The target is the crossover junction endodeoxyribonuclease RuvC from a Myxococcales bacterium.

Target sequence: MTQSQPQPIRVLGIDPGSRRLGWAMVQCGRPPQRLDSGVLTAKASKPVAQRLGILLGELERLLAAHDPDVLAIGQAFVYKNPKTALVIGQARGIPLALCAARDMQIYEYQPSVIKQTVVGSGRATKEQMRRMVQLQFELSTLPLEDEADALAVALTYAIGAARPVASKDEMTDSRSYYLAVTEAAKRRGGKRR

Starting minibinder: MPEGIRIMLELYREAQQAMTPRERQRAQQILLRALEAGDDSEEHFEEFRELIRAVAERKARAR

Backbone model:
């Protein structure tokens, strides 16, 4: 796919987990394009502060390499285990602070909103999410679970940020042409409904 | 990827900005059902085409 100039909005998607941090760099557009994605990990045997330092360094590198405009991040849950809640909060704080320090726009999403937006069901399973993410970005292999969640968060921003084609003036332009071509390509003779 | 699913994805991408959030949700659910079935069933494809037709007709009436 050919990139355009000027560059569309770049979104960093983050899904912090208890052991790993999923990340995705997505360029907004039609369709949105995955530029890069992955999972950051630090050895569980390292002290928490050292693990956070490793994540900080890796996120700084990603921000410098991609210079995104927006952070899209999953909201923290209320966890029954207080230790888990603290670790996730600590890990979540790193991308928030780094992106805020760069004056990036920051959007937080509830998991059900992400699932609703990407899959069309707020109760989507992890497998359904991975499949829809794979389809939407045309990935050759099924993404890792944390990677897929980060891609889904970025996609939630990209879909929600697109202006709906609800203005009549905008519909007179290219969008109306695409819909008319789609209508003409349908086989005629069938009943609607 | 089955051909019918690929075609539905292309149509979805072309129509996406004209869709309401509810219409996008419906399109996504049809795609998901087709993916879970692992086939190009004519039933899923026709359901998707009727949705696209409804979107186009709604936009035409709004003009």
């Amino acid at each position: 796919m050919t990139q355009s100039q000027p560059q569309p909005i770049r979104v960093l998607g983050i899904d912090p987990g208890s052991r790993r941090l999923g990340w995705a760099m997505v360029q907004c557009g039609r369709p949105p394009q995955r530029l890069d994605s992955g999972v950051l990990t630090a050895k569980a045997s390292k002290p928490v502060a050292q693990r956070l330092g490793i994540l900080l360094g890796e996120l700084e590198r990603l921000l410098a390499a991609h210079d995104p405009d927006v952070l899209a991040i999953g909201q923290a849950f209320v966890y029954k285990n207080p230790k888990t809640a603290l670790v996730i909060g600590q890990a979540r704080g790193i991308p928030l602070a780094l992106c805020a320090a760069r004056d990036m726009q920051i959007y937080e999403y509830q998991p059900s909103v992400i699932k609703q937006t990407v899959v069309g069901s707020g109760r989507a399973t992890k497998e359904q999410m991975r499949r829809m993410v794979q389809l939407q970005f045309e990935l050759s292999t099924l993404p890792l679970e944390d990677e897929a969640d980060a891609l889904a968060v970025a996609l939630t921003y990209a879909i929600g940020a697109a202006r709906p084609v609800a203005s009549k003036d905008e519909m007179t332009d290219s969008r109306s042409y695409y819909l008319a071509v789609t209508e003409a390509a349908k086989r005629r003779g069938g009943k609607r409904r | 990827m089955p051909e019918g699913i690929r075609i539905m994805l292309e149509l979805y991408r072309e129509a996406q900005q004209a869709m309401t959030p509810r219409e996008r949700q419906r399109a996504q659910q049809i795609l998901l059902r087709a993916l879970e079935a692992g086939d190009d069933s004519e039933e899923h494809f026709e359901e998707f085409r009727e949705l696209i037709r409804a979107v186009a007709e709604r936009k035409a009436r709004a003009r």

All the structures and binding outcomes that follow were computed, and none was measured in an experiment.

Round 1 applied Q17->A + E36->D + E57->Q to the starting binder. Q17, in helix 1, had rested against the target's R30 and V165, and E36, in helix 2, had hydrogen-bonded to the target's Q128. E57, in helix 3, had no lasting contact. The combination was predicted to impair binding, so the starting sequence remained the working design. The variant could not be placed on the target with confidence. Shortening the two contacting side chains may have left their partners out of reach, but no single substitution could be blamed.

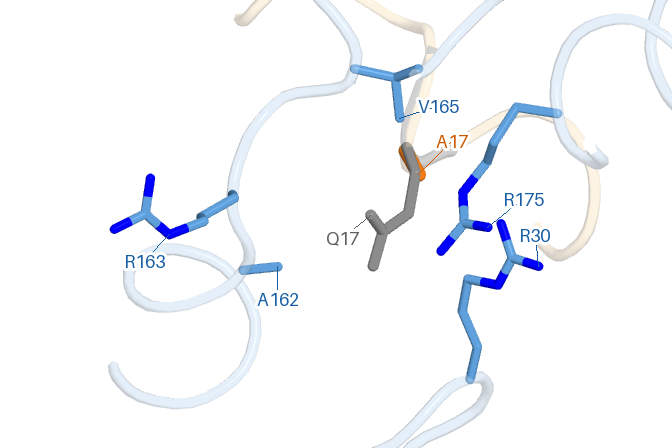
Q17->A laid onto the earlier design's pose near the target's R30, A162 and V165, with the old side chain in gray, the new one in orange and target residues in blue. Here and below, any dashes link polar atoms that lie close in one sampled model; only those that persist from model to model count as bonds in the text.

Round 2 tried A62->I near the end of helix 3, where the alanine had no stable contact with the target. The change was predicted to be harmless but brought no gain, and it was set aside. Isoleucine found no partner either, so its extra hydrophobic surface probably had nothing to cover. Elsewhere, the binder's I7 came to lie against the target's R187.

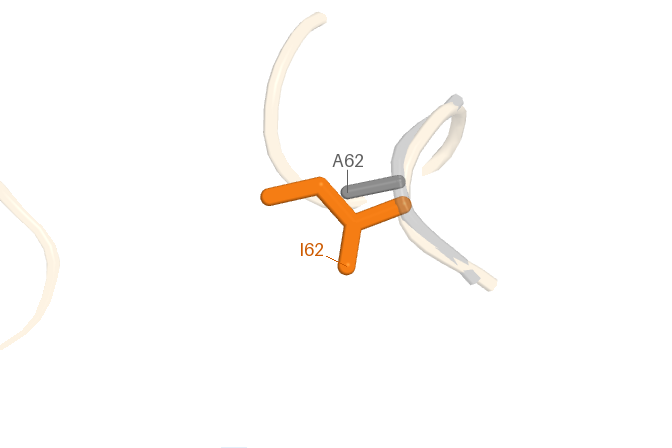
A62->I, with the old binder laid onto the new pose and no target residue near enough to be drawn.

Round 3 combined Q17->R + Q28->W + E36->Y. Q17 and E36 had the contacts described above. Q28, in helix 2, had hydrogen-bonded to the backbone of the target's T117 and V118 while pressing against V119 and M132. This variant ranked far lower and was dropped. No reliable binding arrangement emerged. Tryptophan may have been too bulky for the glutamine's site, arginine may have been repelled by the target's R30, and tyrosine may have missed Q128, but the round could not separate these possibilities.

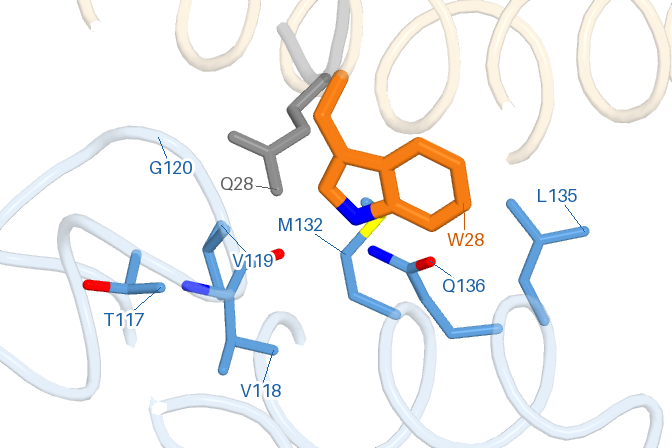
Q28->W laid onto the earlier design's pose, beside the target's T117, V118, V119 and M132.

In round 4, E50->R reversed the charge of a helix 3 residue that had no persistent target contact. The ranking hardly moved, and the working design kept its glutamate. Arginine did not engage the target either, which suggested that charge mattered little here.

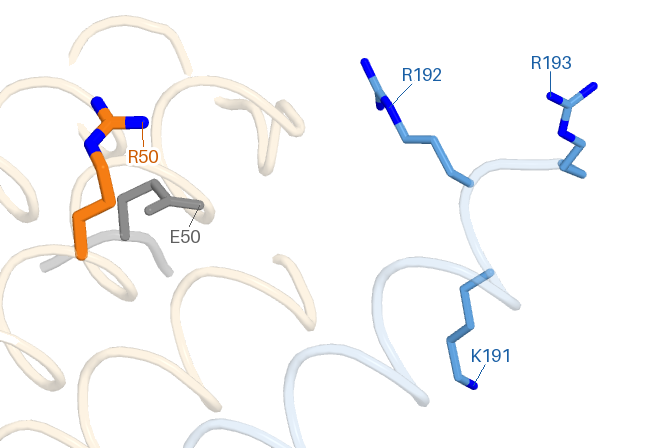
E50->R, shown with the target's K191, R192 and R193.

Round 5 made the substitution K59->R in helix 3, where the lysine had leaned on the target's M171. Affinity was expected to stay about the same, and lysine was retained. Arginine lay against M171 too. Both residues have a long, partly nonpolar stem beneath a positive tip, and either apparently served.

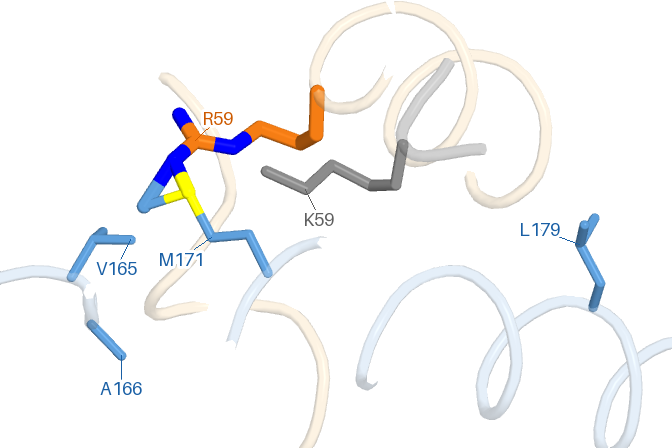
K59->R among the target's V165, A166, M171 and L179.

Round 6 tested E36->Q alone, at the binder's hydrogen bond to the target's Q128. The result was a predicted loss, and the substitution was discarded. The variant's position on the target was uncertain. Glutamine has nearly the shape of glutamate and can still form hydrogen bonds, so the missing negative charge was a plausible cause, perhaps because the target's positive R131 lay nearby.

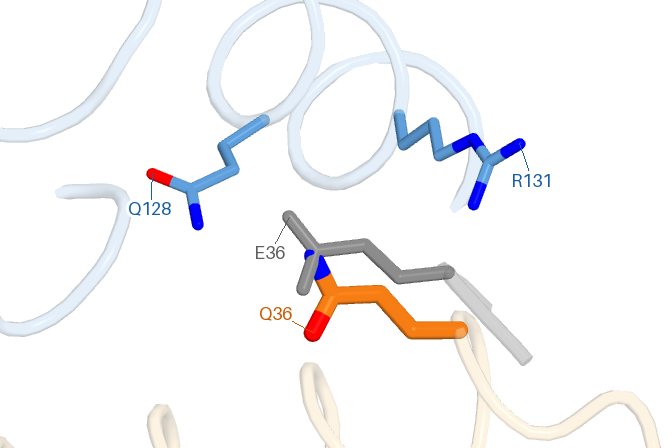
E36->Q next to the target's Q128 and R131.

Round 7 replaced the same Q128-bonding glutamate through E36->L. This was predicted to be very harmful, and E36 stayed. Again the modelled complex was too uncertain to reveal contacts. Leucine lacks both charge and hydrogen-bonding groups, which may explain why it fared worse than glutamine. Aspartate, in round 1, had kept the charge on a shorter side chain, so reach might also have mattered, although other substitutions clouded that comparison.

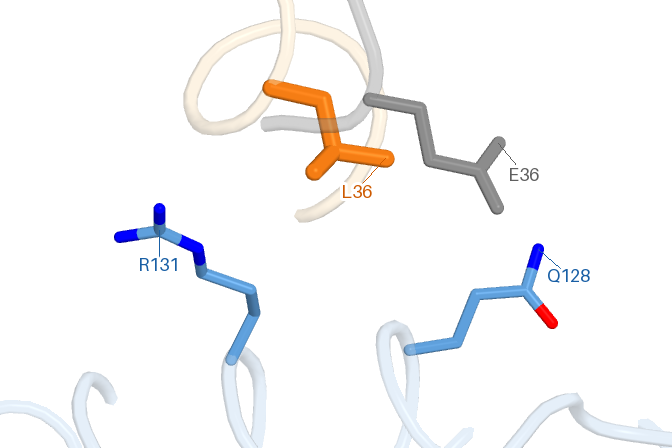
E36->L with the target's Q128 and R131.

Round 8 altered helix 2 with Q28->N + Q29->S + L32->V. Q28 had bonded to the target's backbone at T117 and V118, Q29 had bonded to the backbone at V119, and L32 had sat against the target's Q128 and M132. Together the substitutions were expected to reduce affinity, and none was kept. The variant had no dependable placement. Each replacement was chemically similar but shorter, so the helix may have lost its reach to the target, though the individual costs were unknown.

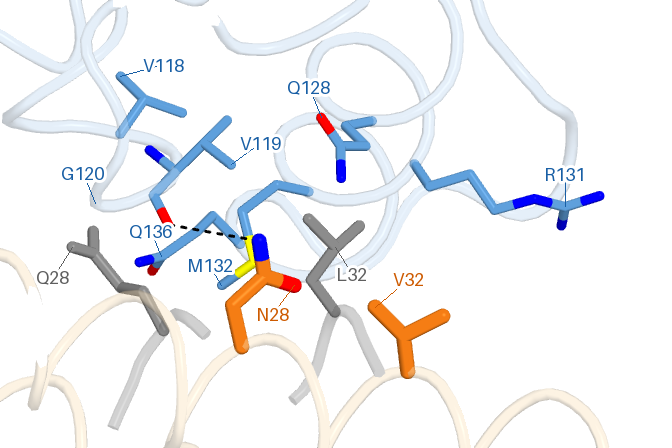
Q28->N and L32->V near the target's V118, V119, Q128 and M132.

Round 9 introduced L9->M in helix 1, where leucine had touched the target's L135 and E138. The variant ranked far higher and became the working design. Methionine lay against L135 and Q136, and the whole binder shifted. The binder's R13 now leaned on the target's Q136, its Q16 hydrogen-bonded to that same residue, and its Q17 bonded to the backbone of the target's G29. In exchange, the binder's Q25, Q29 and L31 gave up their respective contacts with the target's Q116, V119 backbone and L135. The flexible, unbranched methionine may have let helix 1 settle differently, with the benefit coming from that rearrangement more than from the side chain's own contacts.

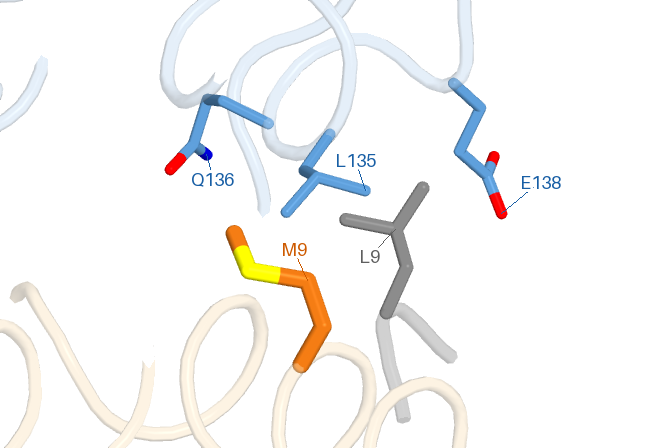
L9->M beside the target's L135, Q136 and E138.

Round 10 added L35->I in helix 2, at a leucine that had rested on the target's L135. It was predicted to improve binding and was carried forward along with M9. Isoleucine kept the L135 contact and also met the target's R131. Its branch lies closer to the backbone than leucine's, a shape that may have fitted better between L135 and the nonpolar stem of the arginine.

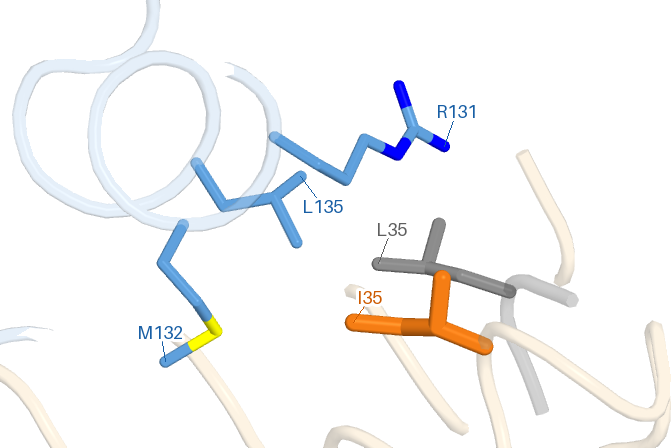
L35->I with the target's R131, M132 and L135.

Round 11 brought together M9->L + Q16->L + P21->V. M9 had contacted the target's L135 and Q136, while Q16, also in helix 1, had hydrogen-bonded to Q136 and touched the target's I159. P21, in helix 2, had no regular partner. The set gave a predicted gain, and all of it entered the working design. The binder shifted again, with L9 back against L135 and E138 and the binder's L31 once more on L135. The binder's R13 stopped leaning on Q136, and its Q17 lost contact with the target's G29 and P32. Neither L16 nor V21 held a contact with the target, so the contacts did not readily explain the gain, and no one substitution could take the credit. Methionine at position 9 was evidently dispensable in this new context.

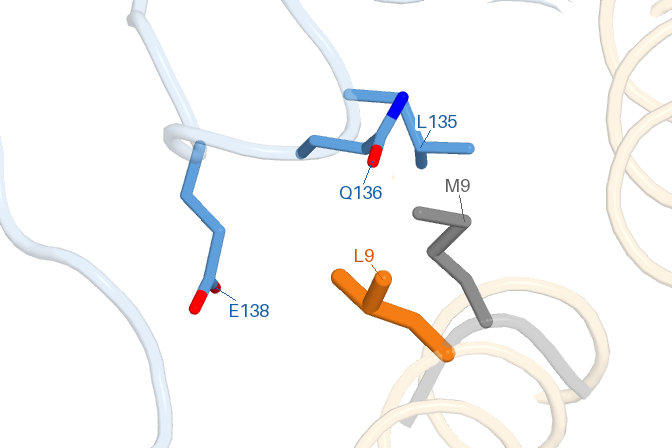
M9->L near the target's L135, Q136 and E138.

Round 12 examined Q28->A. In the working design, this glutamine had hydrogen-bonded to the target's backbone at T117, V118 and G120 and nestled against V119, G120 and M132. A large predicted loss followed, and Q28 was preserved. The alanine variant could not be confidently positioned. A methyl group can neither make those bonds nor fill that space. The result pointed to glutamine's length and amide tip as an anchor, in keeping with the earlier combinations containing asparagine or tryptophan here.

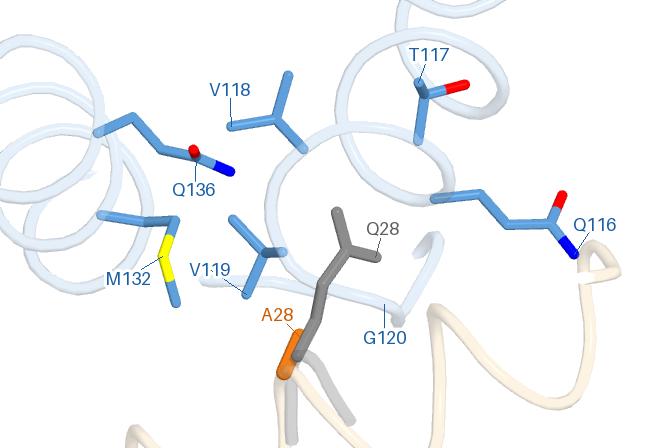
Q28->A laid onto the earlier design's pose, with the target's T117, V118, V119, G120 and M132.

Round 13 turned to I5->L in helix 1, where isoleucine had only grazed the target's L135. The variant ranked about level with the working design and was not adopted. Leucine made fuller contact with L135, while the binder's R24 picked up the target's T117 and the binder's L31 picked up M132. These additions brought no predicted benefit, a reminder that more contact does not always raise a design's rank.

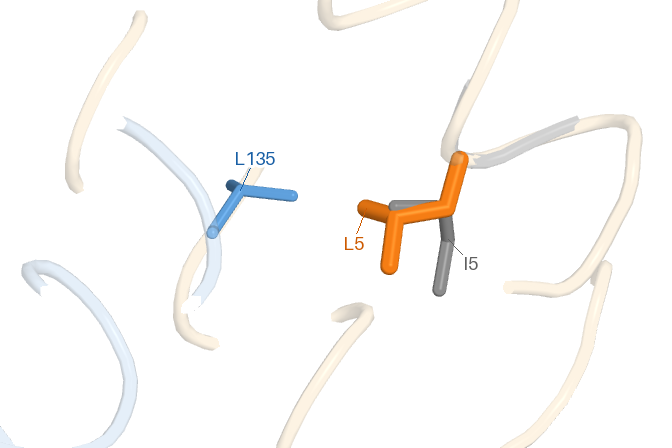
I5->L beside the target's L135, with the old binder laid onto the new pose.

In round 14, Q17->D replaced a glutamine that had been lying against the target's R30 and hydrogen-bonding both to it and to the backbone of A162. Predicted binding was essentially unchanged, so Q17 remained. Aspartate formed a salt bridge with R30 and touched the target's P164, but no longer bonded to A162. The new charge pairing may simply have offset the interactions given up.

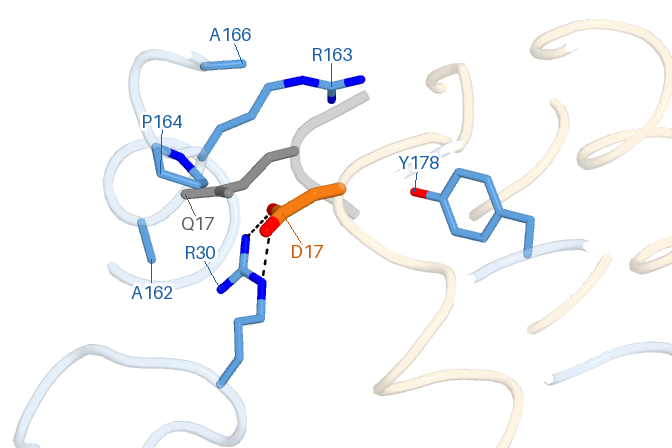
Q17->D among the target's R30, A162 and P164.

Round 15 tried I35->V, at the isoleucine that sat on the target's R131 and L135. The substitution was predicted to be harmless, with no advantage, and I35 was kept. Valine touched the same residues. It shares isoleucine's branching near the backbone, which leucine lacks, so shape seemed to count for more than the extra carbon.

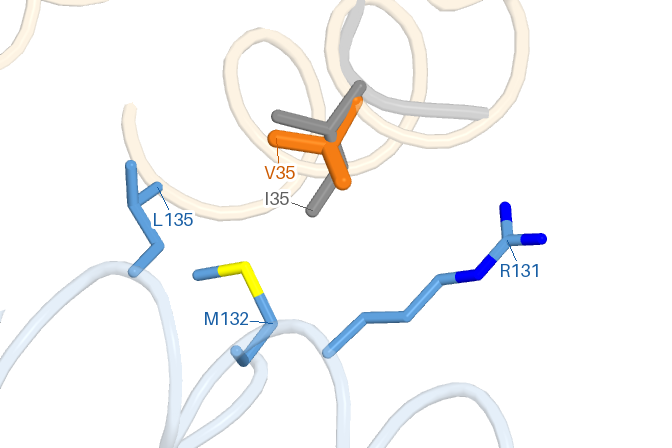
I35->V with the target's R131, M132 and L135.

The best design overall was the one from round 11. It differed from the start by Q16->L + P21->V + L35->I, ranked far higher, and had a confidently predicted interface.

Final minibinder: MPEGIRIMLELYREALQAMTVRERQRAQQILLRAIEAGDDSEEHFEEFRELIRAVAERKARAR

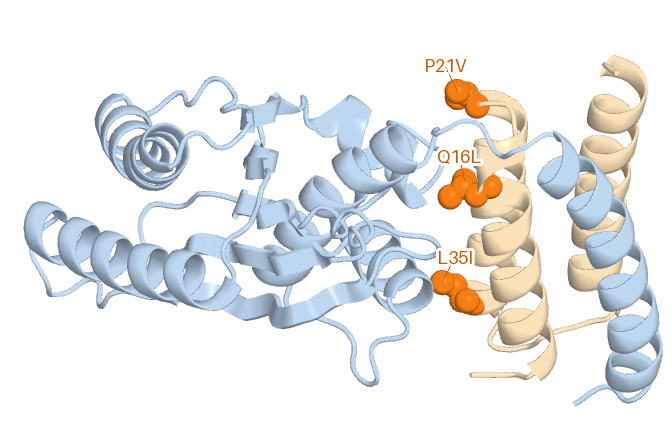
The whole final complex, with the target in pale blue, the binder in pale orange and the side chains that differ from the start as orange spheres.

Against this target, the predictions favored a binder anchored by helix 2, with glutamine at position 28 to bond to the target's backbone at T117, V118 and G120, and glutamate at position 36 facing the target's Q128. They also favored hydrophobic side chains around the target's L135 and M132, supplied by the binder's M1, L9, L31 and L32 and by isoleucine or valine at position 35. Methionine at position 9 was predicted to be helpful in the starting background, but the best design had leucine there alongside L16 and V21. Position 17 accepted glutamine or aspartate opposite the target's R30. Salt bridges from the binder's R13, E3 and E42 to the target's E138, R188 and R192, respectively, supported the modelled interface but were never tested by substitution, and the single changes at positions 5, 50, 59 and 62 made little difference. The predictions argued most clearly against trimming Q28 or removing the charge of E36, and more tentatively against shortening Q28, Q29 and L32 together or introducing bulky residues at positions 17, 28 and 36 at once.